Client: The target is a DUF4303 domain-containing protein from Cyanobacteriota.

Target sequence: MTNTNLLKWLNRDDTELVNTIKSEVGQHVSKIHAISVNFYGYAILPGTSYSVDNLVAAFNRETDITPENTTDTYYRYSVDEWENYEHGEFINTNKLINSINSQFQQLHIKEDSNNFLMDEFEIAHVTKLHNAILKALIELRYDGIFGSNDNFVIIWIPDSDDEIIYQSAKVLNSASVYETFMAEFG

Starting minibinder sequence: MRFSDLSPEDLVDNAYDFLAAYGEIFEDDPEDGREFLALLKEHMPEDEYEEFAAAYDEYLAGLR

This is the structural model for those sequences.
């Protein structure tokens, strides 16, 4: 019975969250362009494979790569190696995410509190948040916010093989960029 | 994403993934969907295109 209300809540409309992400990513990209001519890479870091908490943006420019690494696809596409990490660009998005996480915690009763593996509801909750971020980035990509199809855009989780990394790499990028990324990280 | 800037191979090989990712945009703006289909029609074998176009129509109908 309690999980019936959770399942209904998990099917809720995400339009407000998606639009807030689009707005704050769009504002951030505008700020980058005002300071710099171009980036070749932009990433959203949502947290871990187990949670979405406070979004972080990262971006990289050709000139940010050291000269000895300019042909090294690892340094080009590993978000962990990028120069620019920005934590304060998602104030309203993070307020919504924190509220959504609090609502999930109110509705979700974990059957075994000593089991640290995610149950199906925790997986669905995190997946829904990942998909809201991806939907926002898809819409921005379609609108041309990130520029050339060859500019790299991704959802990144450090030290992880989470499906959202590979799904975002595939749908947000040209096949040339995706295949190069996958040769390094696939 | 500018689908017209993708290579024909990229577009055709990923057509179903693009439909899944961008289908809501196509439903909201049917001219964009028609352009996407026209690009696929140009580069897909006729039988594959007919199958894709049917899947496309079914997918968008499910969105309403």
């Amino acid at each position: 019975m309690t999980n019936t209300n959770l399942l209904k809540w998990l099917n809720r409309d995400d339009t407000e969250l998606v639009n807030t992400i689009k707005s704050e990513v769009g504002q951030h990209v505008s700020k980058i362009h005002a300071i710099s001519v171009n980036f070749y890479g932009y990433a959203i870091l949502p947290g871990t494979s187990y949670s979405v908490d406070n979004l972080v943006a990262a971006f990289n420019r050709e000139t940010d790569i050291t000269p000895e690494n300019t042909t090294d696809t690892y340094y080009r596409y590993s978000v962990d190696e990028w120069e620019n990490y920005e934590h304060g660009e998602f104030i309203n998005t993070n307020k919504l995410i924190n509220s959504i996480n609090s609502q999930f915690q109110q509705l979700h009763i974990k059957e075994d509190s000593n089991n640290f593996l995610m149950d199906e509801f925790e997986i669905a909750h995190v997946t829904k948040l990942h998909n809201a971020i991806l939907k926002a980035l898809i819409e921005l990509r379609y609108d041309g916010i990130f520029g050339s199809n060859d500019n790299f855009v991704i959802i990144w989780i450090p030290d992880s093989d989470d499906e959202i990394i590979y799904q975002s790499a595939k749908v947000l990028n040209s096949a040339s960029v995706y295949e190069t990324f996958m040769a390094e990280f696939g | 994403m500018r689908f017209s800037d993708l290579s024909p191979e990229d577009l055709v090989d990923n057509a179903y993934d693009f439909l899944a990712a961008y289908g809501e945009i196509f439903e909201d703006d049917p001219e964009d969907g028609r352009e996407f289909l026209a690009l696929l029609k140009e580069h897909m074998p006729e039988d594959e295109y007919e199958e894709f176009a049917a899947a496309y129509d079914e997918y968008l109908a499910g969105l309403r």

Consultant: All the structures and binding effects here come from computation, not from measurement.

Client: What does Met1→Phe do to the binder in the first trial?

Consultant: The variant is predicted to bind more weakly than the starting design, which remains the parent, the best design so far. Met1, in the binder's opening loop, touches target Asn149 and Asn173 and makes a backbone hydrogen bond with target Arg141. With phenylalanine, no reliable binding arrangement emerges. A rigid ring may fit less easily than flexible methionine.

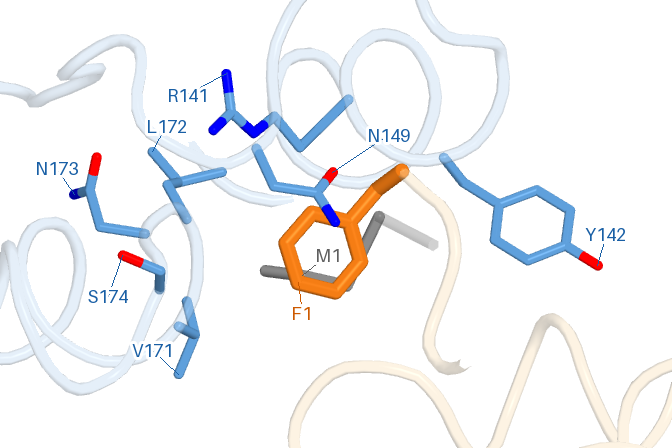
Met1→Phe, with the old side chain in gray, the new one in orange, and target residues including Arg141, Asn149 and Asn173 in blue. Dashes in these pictures mark polar contacts in a single prediction; the text goes by what most predictions agree on, which may be fewer bonds.

Client: And Tyr22→Phe, in the binder's first helix?

Consultant: That is predicted to bind far more weakly. Tyr22 rests against target Ile138 and Tyr142 and hydrogen-bonds to the backbone of target Val171. Phenylalanine keeps the ring but lacks the hydroxyl, and the binder can no longer be placed with confidence, which suggests that the hydrogen bond matters.

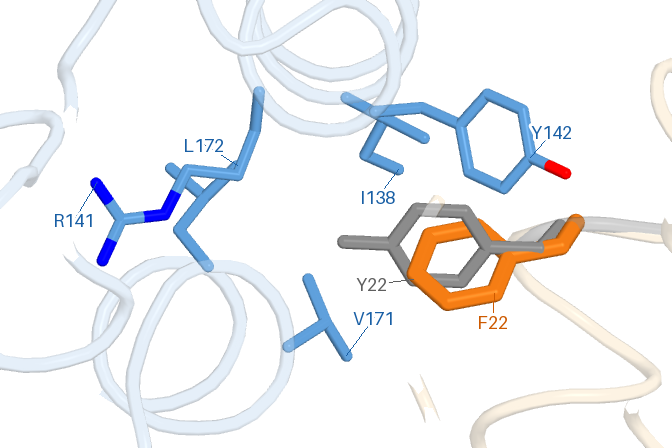
Tyr22→Phe laid onto the parent's pose, with target Ile138, Tyr142 and Val171.

Client: What about Asp32→Tyr, in the second helix?

Consultant: This variant is predicted to bind more tightly and becomes the parent. Aspartate touches and hydrogen-bonds to target Tyr142; tyrosine keeps the contact without the bond, perhaps compensating with its broad aromatic surface. Elsewhere, binder Asn14 gains a hydrogen bond to target Lys170, and binder Asp10 comes near the similarly charged target Glu179. Binder Met1 gains contact with target Leu172 but loses its bond to Arg141, while binder Phe3 and Tyr22 lose touch with target Tyr142. The benefit may therefore not be purely local.

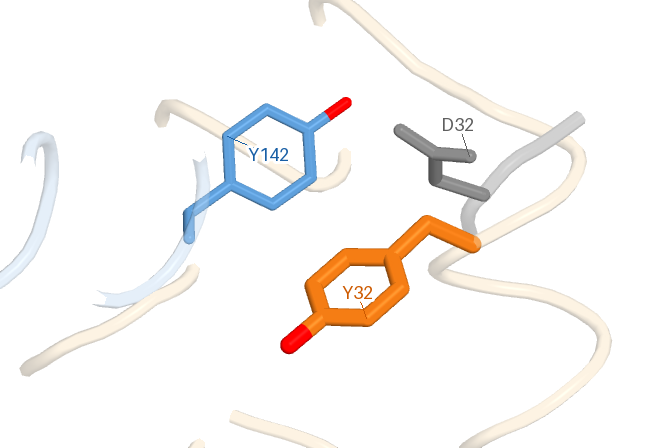
Asp32→Tyr beside target Tyr142.

Client: What happens with Tyr32→Leu?

Consultant: The binder is predicted to bind much more weakly, so tyrosine stays. Its ring lies against target Tyr142, whereas leucine yields no dependable complex. Being hydrophobic is apparently not enough here.

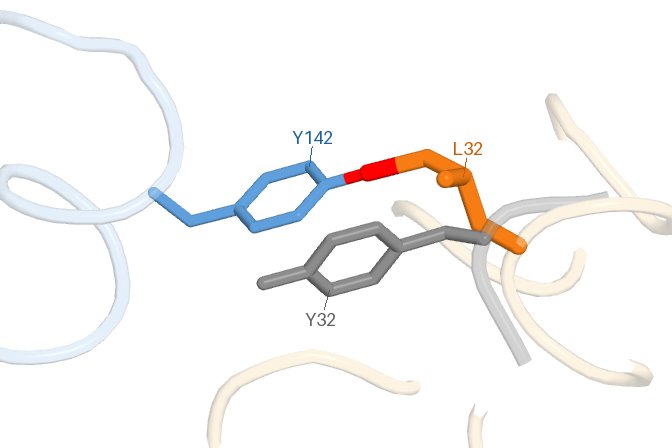
Tyr32→Leu beside target Tyr142.

Client: How does Tyr22→Glu fare?

Consultant: It is predicted to bind far more weakly. The parent's tyrosine still meets target Ile138 and the Val171 backbone, but the variant has no clear placement. Glutamate probably suits neither partner: it brings charge to a nonpolar side chain and normally cannot donate a hydrogen bond.

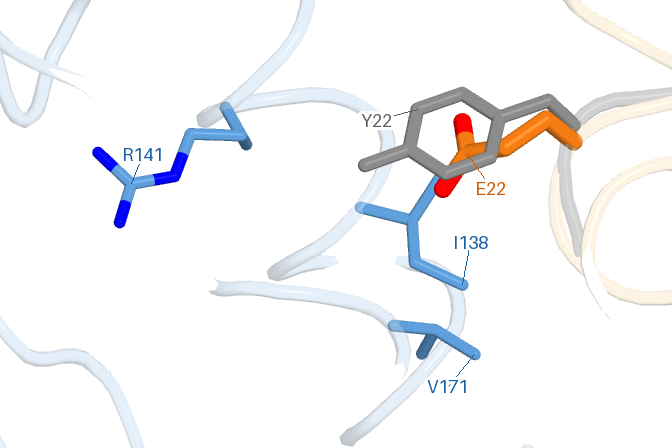
Tyr22→Glu laid onto the parent's pose, with target Ile138, Arg141 and Val171.

Client: And Arg2→His, in the opening loop?

Consultant: With histidine, the design is predicted to bind much more weakly, and its position on the target becomes uncertain. Arg2 hydrogen-bonds to target Asn149 through its backbone, which histidine could also offer, so the contacts do not explain the loss.

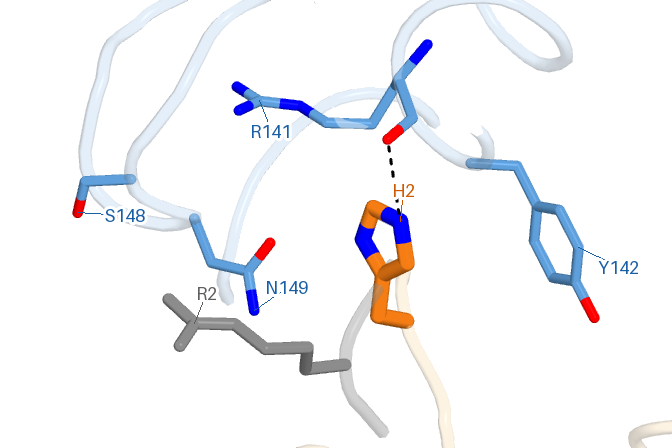
Arg2→His with target Arg141, Tyr142, Ser148 and Asn149.

Client: What does Asn14→Arg do in the first helix?

Consultant: That variant is predicted to bind far more weakly. Asn14 touches and hydrogen-bonds to target Lys170, while arginine gives no trustworthy arrangement. A longer, positive side chain may crowd or repel the lysine.

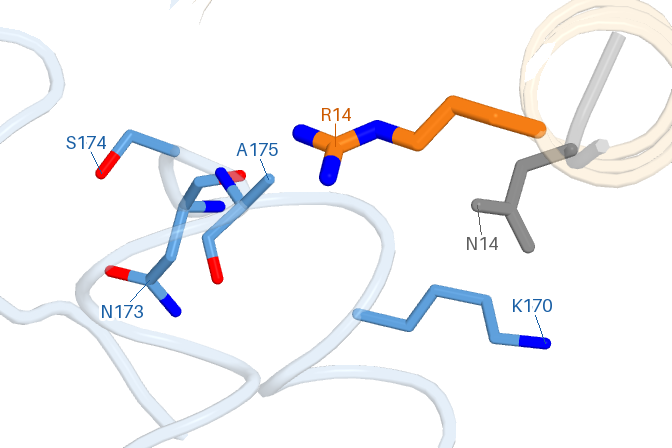
Asn14→Arg laid onto the parent's pose, with target Lys170, Asn173, Ser174 and Ala175.

Client: And Asn14→Leu?

Consultant: It too is predicted to bind far more weakly, with no settled position. Leucine is close to asparagine in size but cannot accept a hydrogen bond from target Lys170. Neither can arginine, so both trials point toward a need for an acceptor.

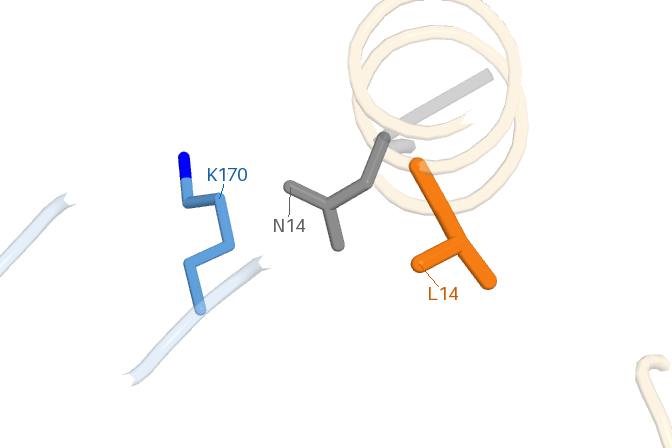
Asn14→Leu laid onto the parent's pose, with target Lys170.

Client: What comes of Tyr22→Ala?

Consultant: The result is predicted to bind much more weakly, and the complex is poorly defined. Alanine removes both the ring that meets target Ile138 and the hydroxyl that reaches Val171. Taken with phenylalanine and glutamate, it suggests that this site depends on a hydroxyl held in place by a ring.

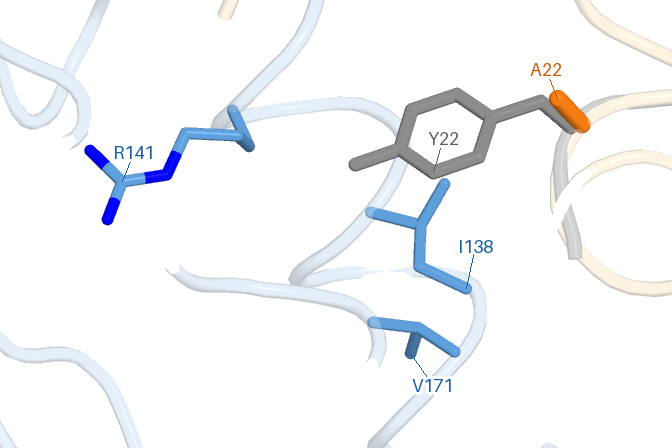
Tyr22→Ala laid onto the parent's pose, with target Ile138, Arg141 and Val171.

Client: How about reversing a charge in the first helix, with Glu24→Lys?

Consultant: The lysine variant is predicted to bind far more weakly. Glu24 forms a salt bridge with target Lys135 but also lies near the negative target Glu139. Although lysine might in principle pair with Glu139, no convincing complex results. The attraction to Lys135 seems to count for more.

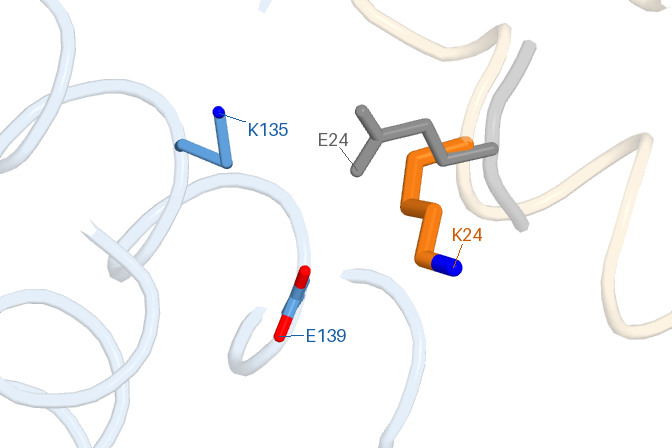
Glu24→Lys with target Lys135 and Glu139.

Client: What about Leu6→Tyr, in the opening loop?

Consultant: Predicted binding is about the same, and the parent keeps leucine. Leu6 sits against target Ser174. Tyrosine instead hydrogen-bonds to the target backbone at Lys170 and Asn173 and touches Ala175, while binder Asp10 loses its contact with that alanine. The gains and losses may simply cancel.

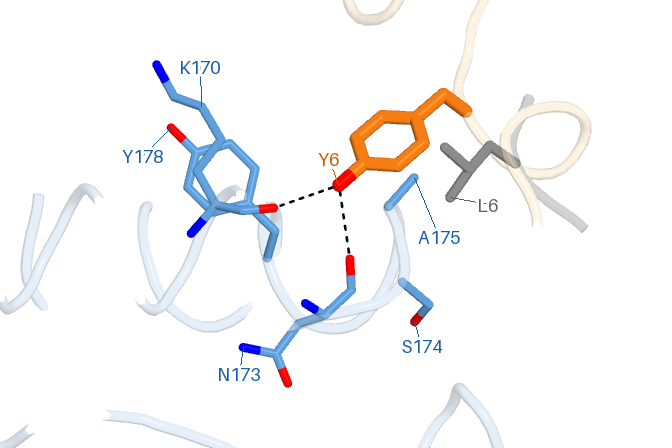
Leu6→Tyr with target Lys170, Asn173, Ser174 and Ala175.

Client: And Ala21→Lys, in the first helix?

Consultant: This one is predicted to bind much more weakly. The small alanine nestles against target Val171, and with lysine the binder finds no reliable seat. A long, charged side chain is probably hard to accommodate at such a close nonpolar contact.

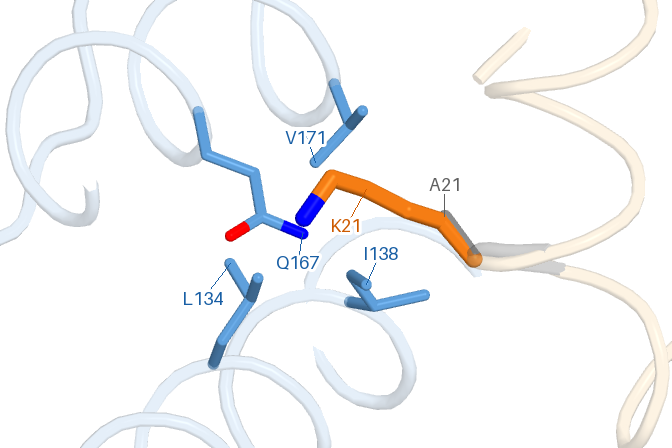
Ala21→Lys laid onto the parent's pose, with target Leu134, Ile138, Gln167 and Val171.

Client: What does Asp10→Leu do, near the start of that helix?

Consultant: The design is predicted to bind more tightly, so the new parent carries Leu10 along with Tyr32. Aspartate touches target Ala175 but puts a negative charge near Glu179. Leucine keeps the alanine contact and also reaches target Tyr178. Less repulsion and more nonpolar contact plausibly both help, even though binder Asp17 no longer lies snugly against target Lys170.

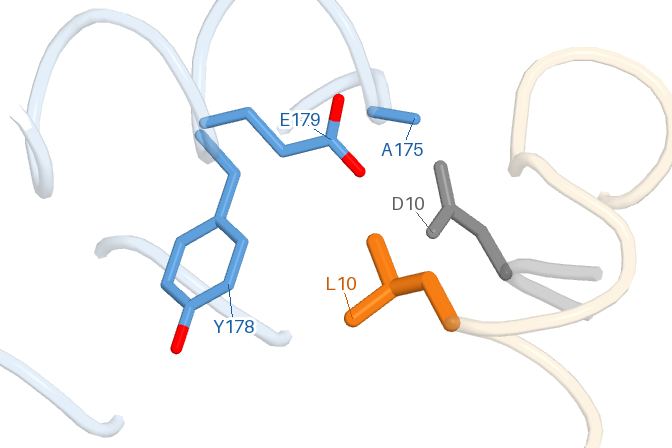
Asp10→Leu with target Ala175, Tyr178 and Glu179.

Client: How does Tyr32→Leu behave in this parent?

Consultant: Again it is predicted to bind far more weakly. The pairing with target Tyr142 gives way to an uncertain complex, so Leu10 does not appear to make the tyrosine replaceable by leucine.

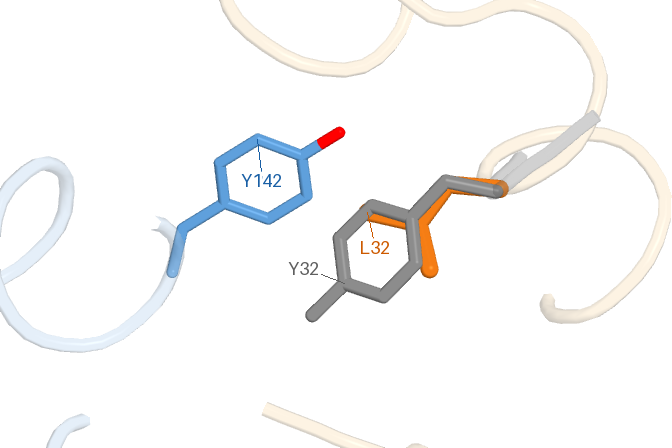
Tyr32→Leu in the Leu10 parent, beside target Tyr142.

Client: And Arg2→Val?

Consultant: With valine, the binder is predicted to bind much more weakly and has no well-defined placement. In this parent Arg2 only grazes target Asn149. Both substitutions tried here are costly, for reasons the contacts do not reveal.

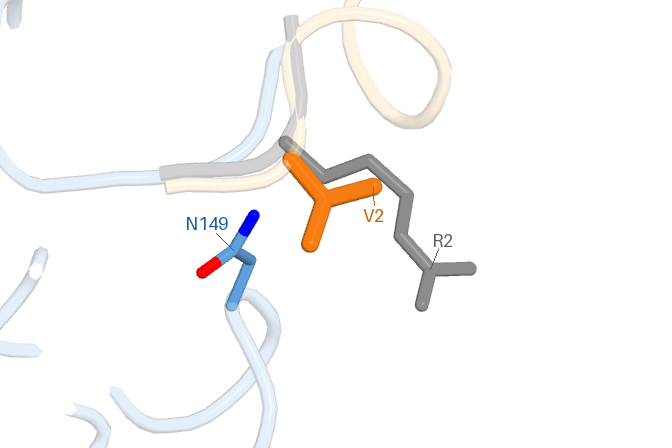
Arg2→Val laid onto the parent's pose, with target Asn149.

Client: What about Ser7→Leu, just before the first helix?

Consultant: It is predicted to bind far more weakly, with no dependable arrangement. Ser7 makes only glancing contact with target Ala175 and Glu179, too little to explain this. Serine often caps the beginning of a helix, so the cost might lie in the binder's own fold.

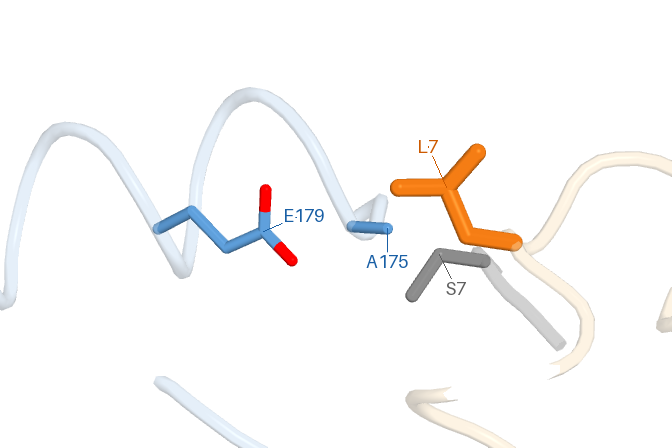
Ser7→Leu with target Ala175 and Glu179.

Client: What happens with Asp28→Arg, at the far end of the first helix?

Consultant: This variant is predicted to bind far more tightly and becomes the parent. Aspartate has no consistent contact with the target, whereas arginine forms a salt bridge with target Glu139. Its length and positive charge probably suit an acidic spot that also has binder Glu24 nearby.

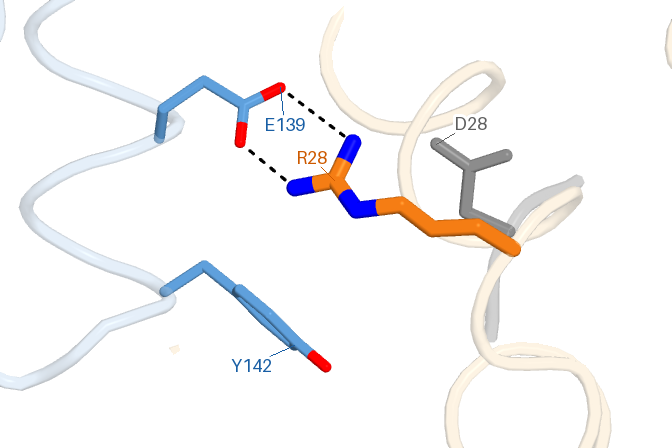
Asp28→Arg with target Glu139 and Tyr142.

Client: And Asp29→Ile, in the loop that follows?

Consultant: That is predicted to bind much more weakly, so aspartate stays. Asp29 both touches and hydrogen-bonds to target Tyr142, and isoleucine keeps only the touch. Binder Met1, Phe18 and Tyr22 gain contacts with target Asn149, Lys170 and Val171, respectively, but these do not compensate. The lost hydrogen bond is a likely cause, though a branched side chain could also strain the loop.

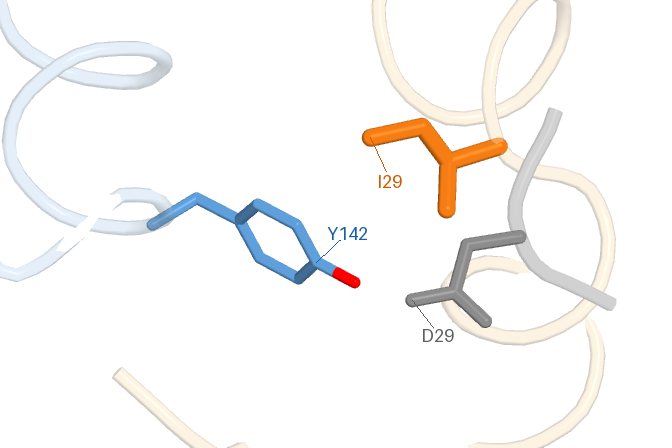
Asp29→Ile beside target Tyr142.

Client: Which design comes out best overall?

Consultant: The one carrying three changes, Asp10→Leu, Asp28→Arg and Asp32→Tyr. It is predicted to bind far more tightly than the starting design, and its interface is modelled with confidence.

Final sequence: MRFSDLSPELLVDNAYDFLAAYGEIFERDPEYGREFLALLKEHMPEDEYEEFAAAYDEYLAGLR

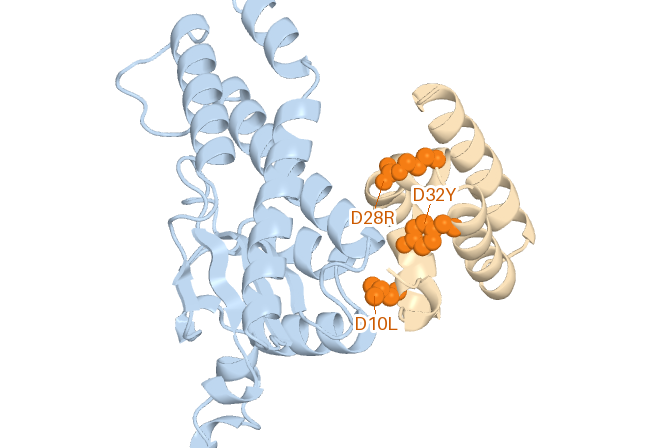
The whole final complex, with the target in pale blue, the binder in pale orange, and the changed side chains Leu10, Arg28 and Tyr32 as orange spheres.

Client: So what does this target want from a binder?

Consultant: The predictions favor a first helix that lays nonpolar side chains against the target: Leu10 on target Ala175 and Tyr178, and Phe18 and a small Ala21 on target Val171. At binder position 22 they favor tyrosine over every alternative tried, with its ring on target Ile138 and its hydroxyl at the Val171 backbone.

Around these, they favor matched polar partners. Binder Asn14 and Asp17 engage target Lys170, binder Glu24 pairs with target Lys135, and binder Arg28 pairs with target Glu139. Target Tyr142 is met by the binder's Ile25, a hydrogen-bonding Asp29 and an aromatic Tyr32. In the binder's opening loop, Met1, Arg2 and Ser7 are best kept, while position 6 accepts leucine or tyrosine.

On the binder, the predictions argue against aspartate at 10 or 28, near the target's glutamates, and against positive charge at 14, 21 or 24. They also disfavor leucine at 32, and giving up the hydrogen bonds at 14, 22 or 29 for purely nonpolar side chains.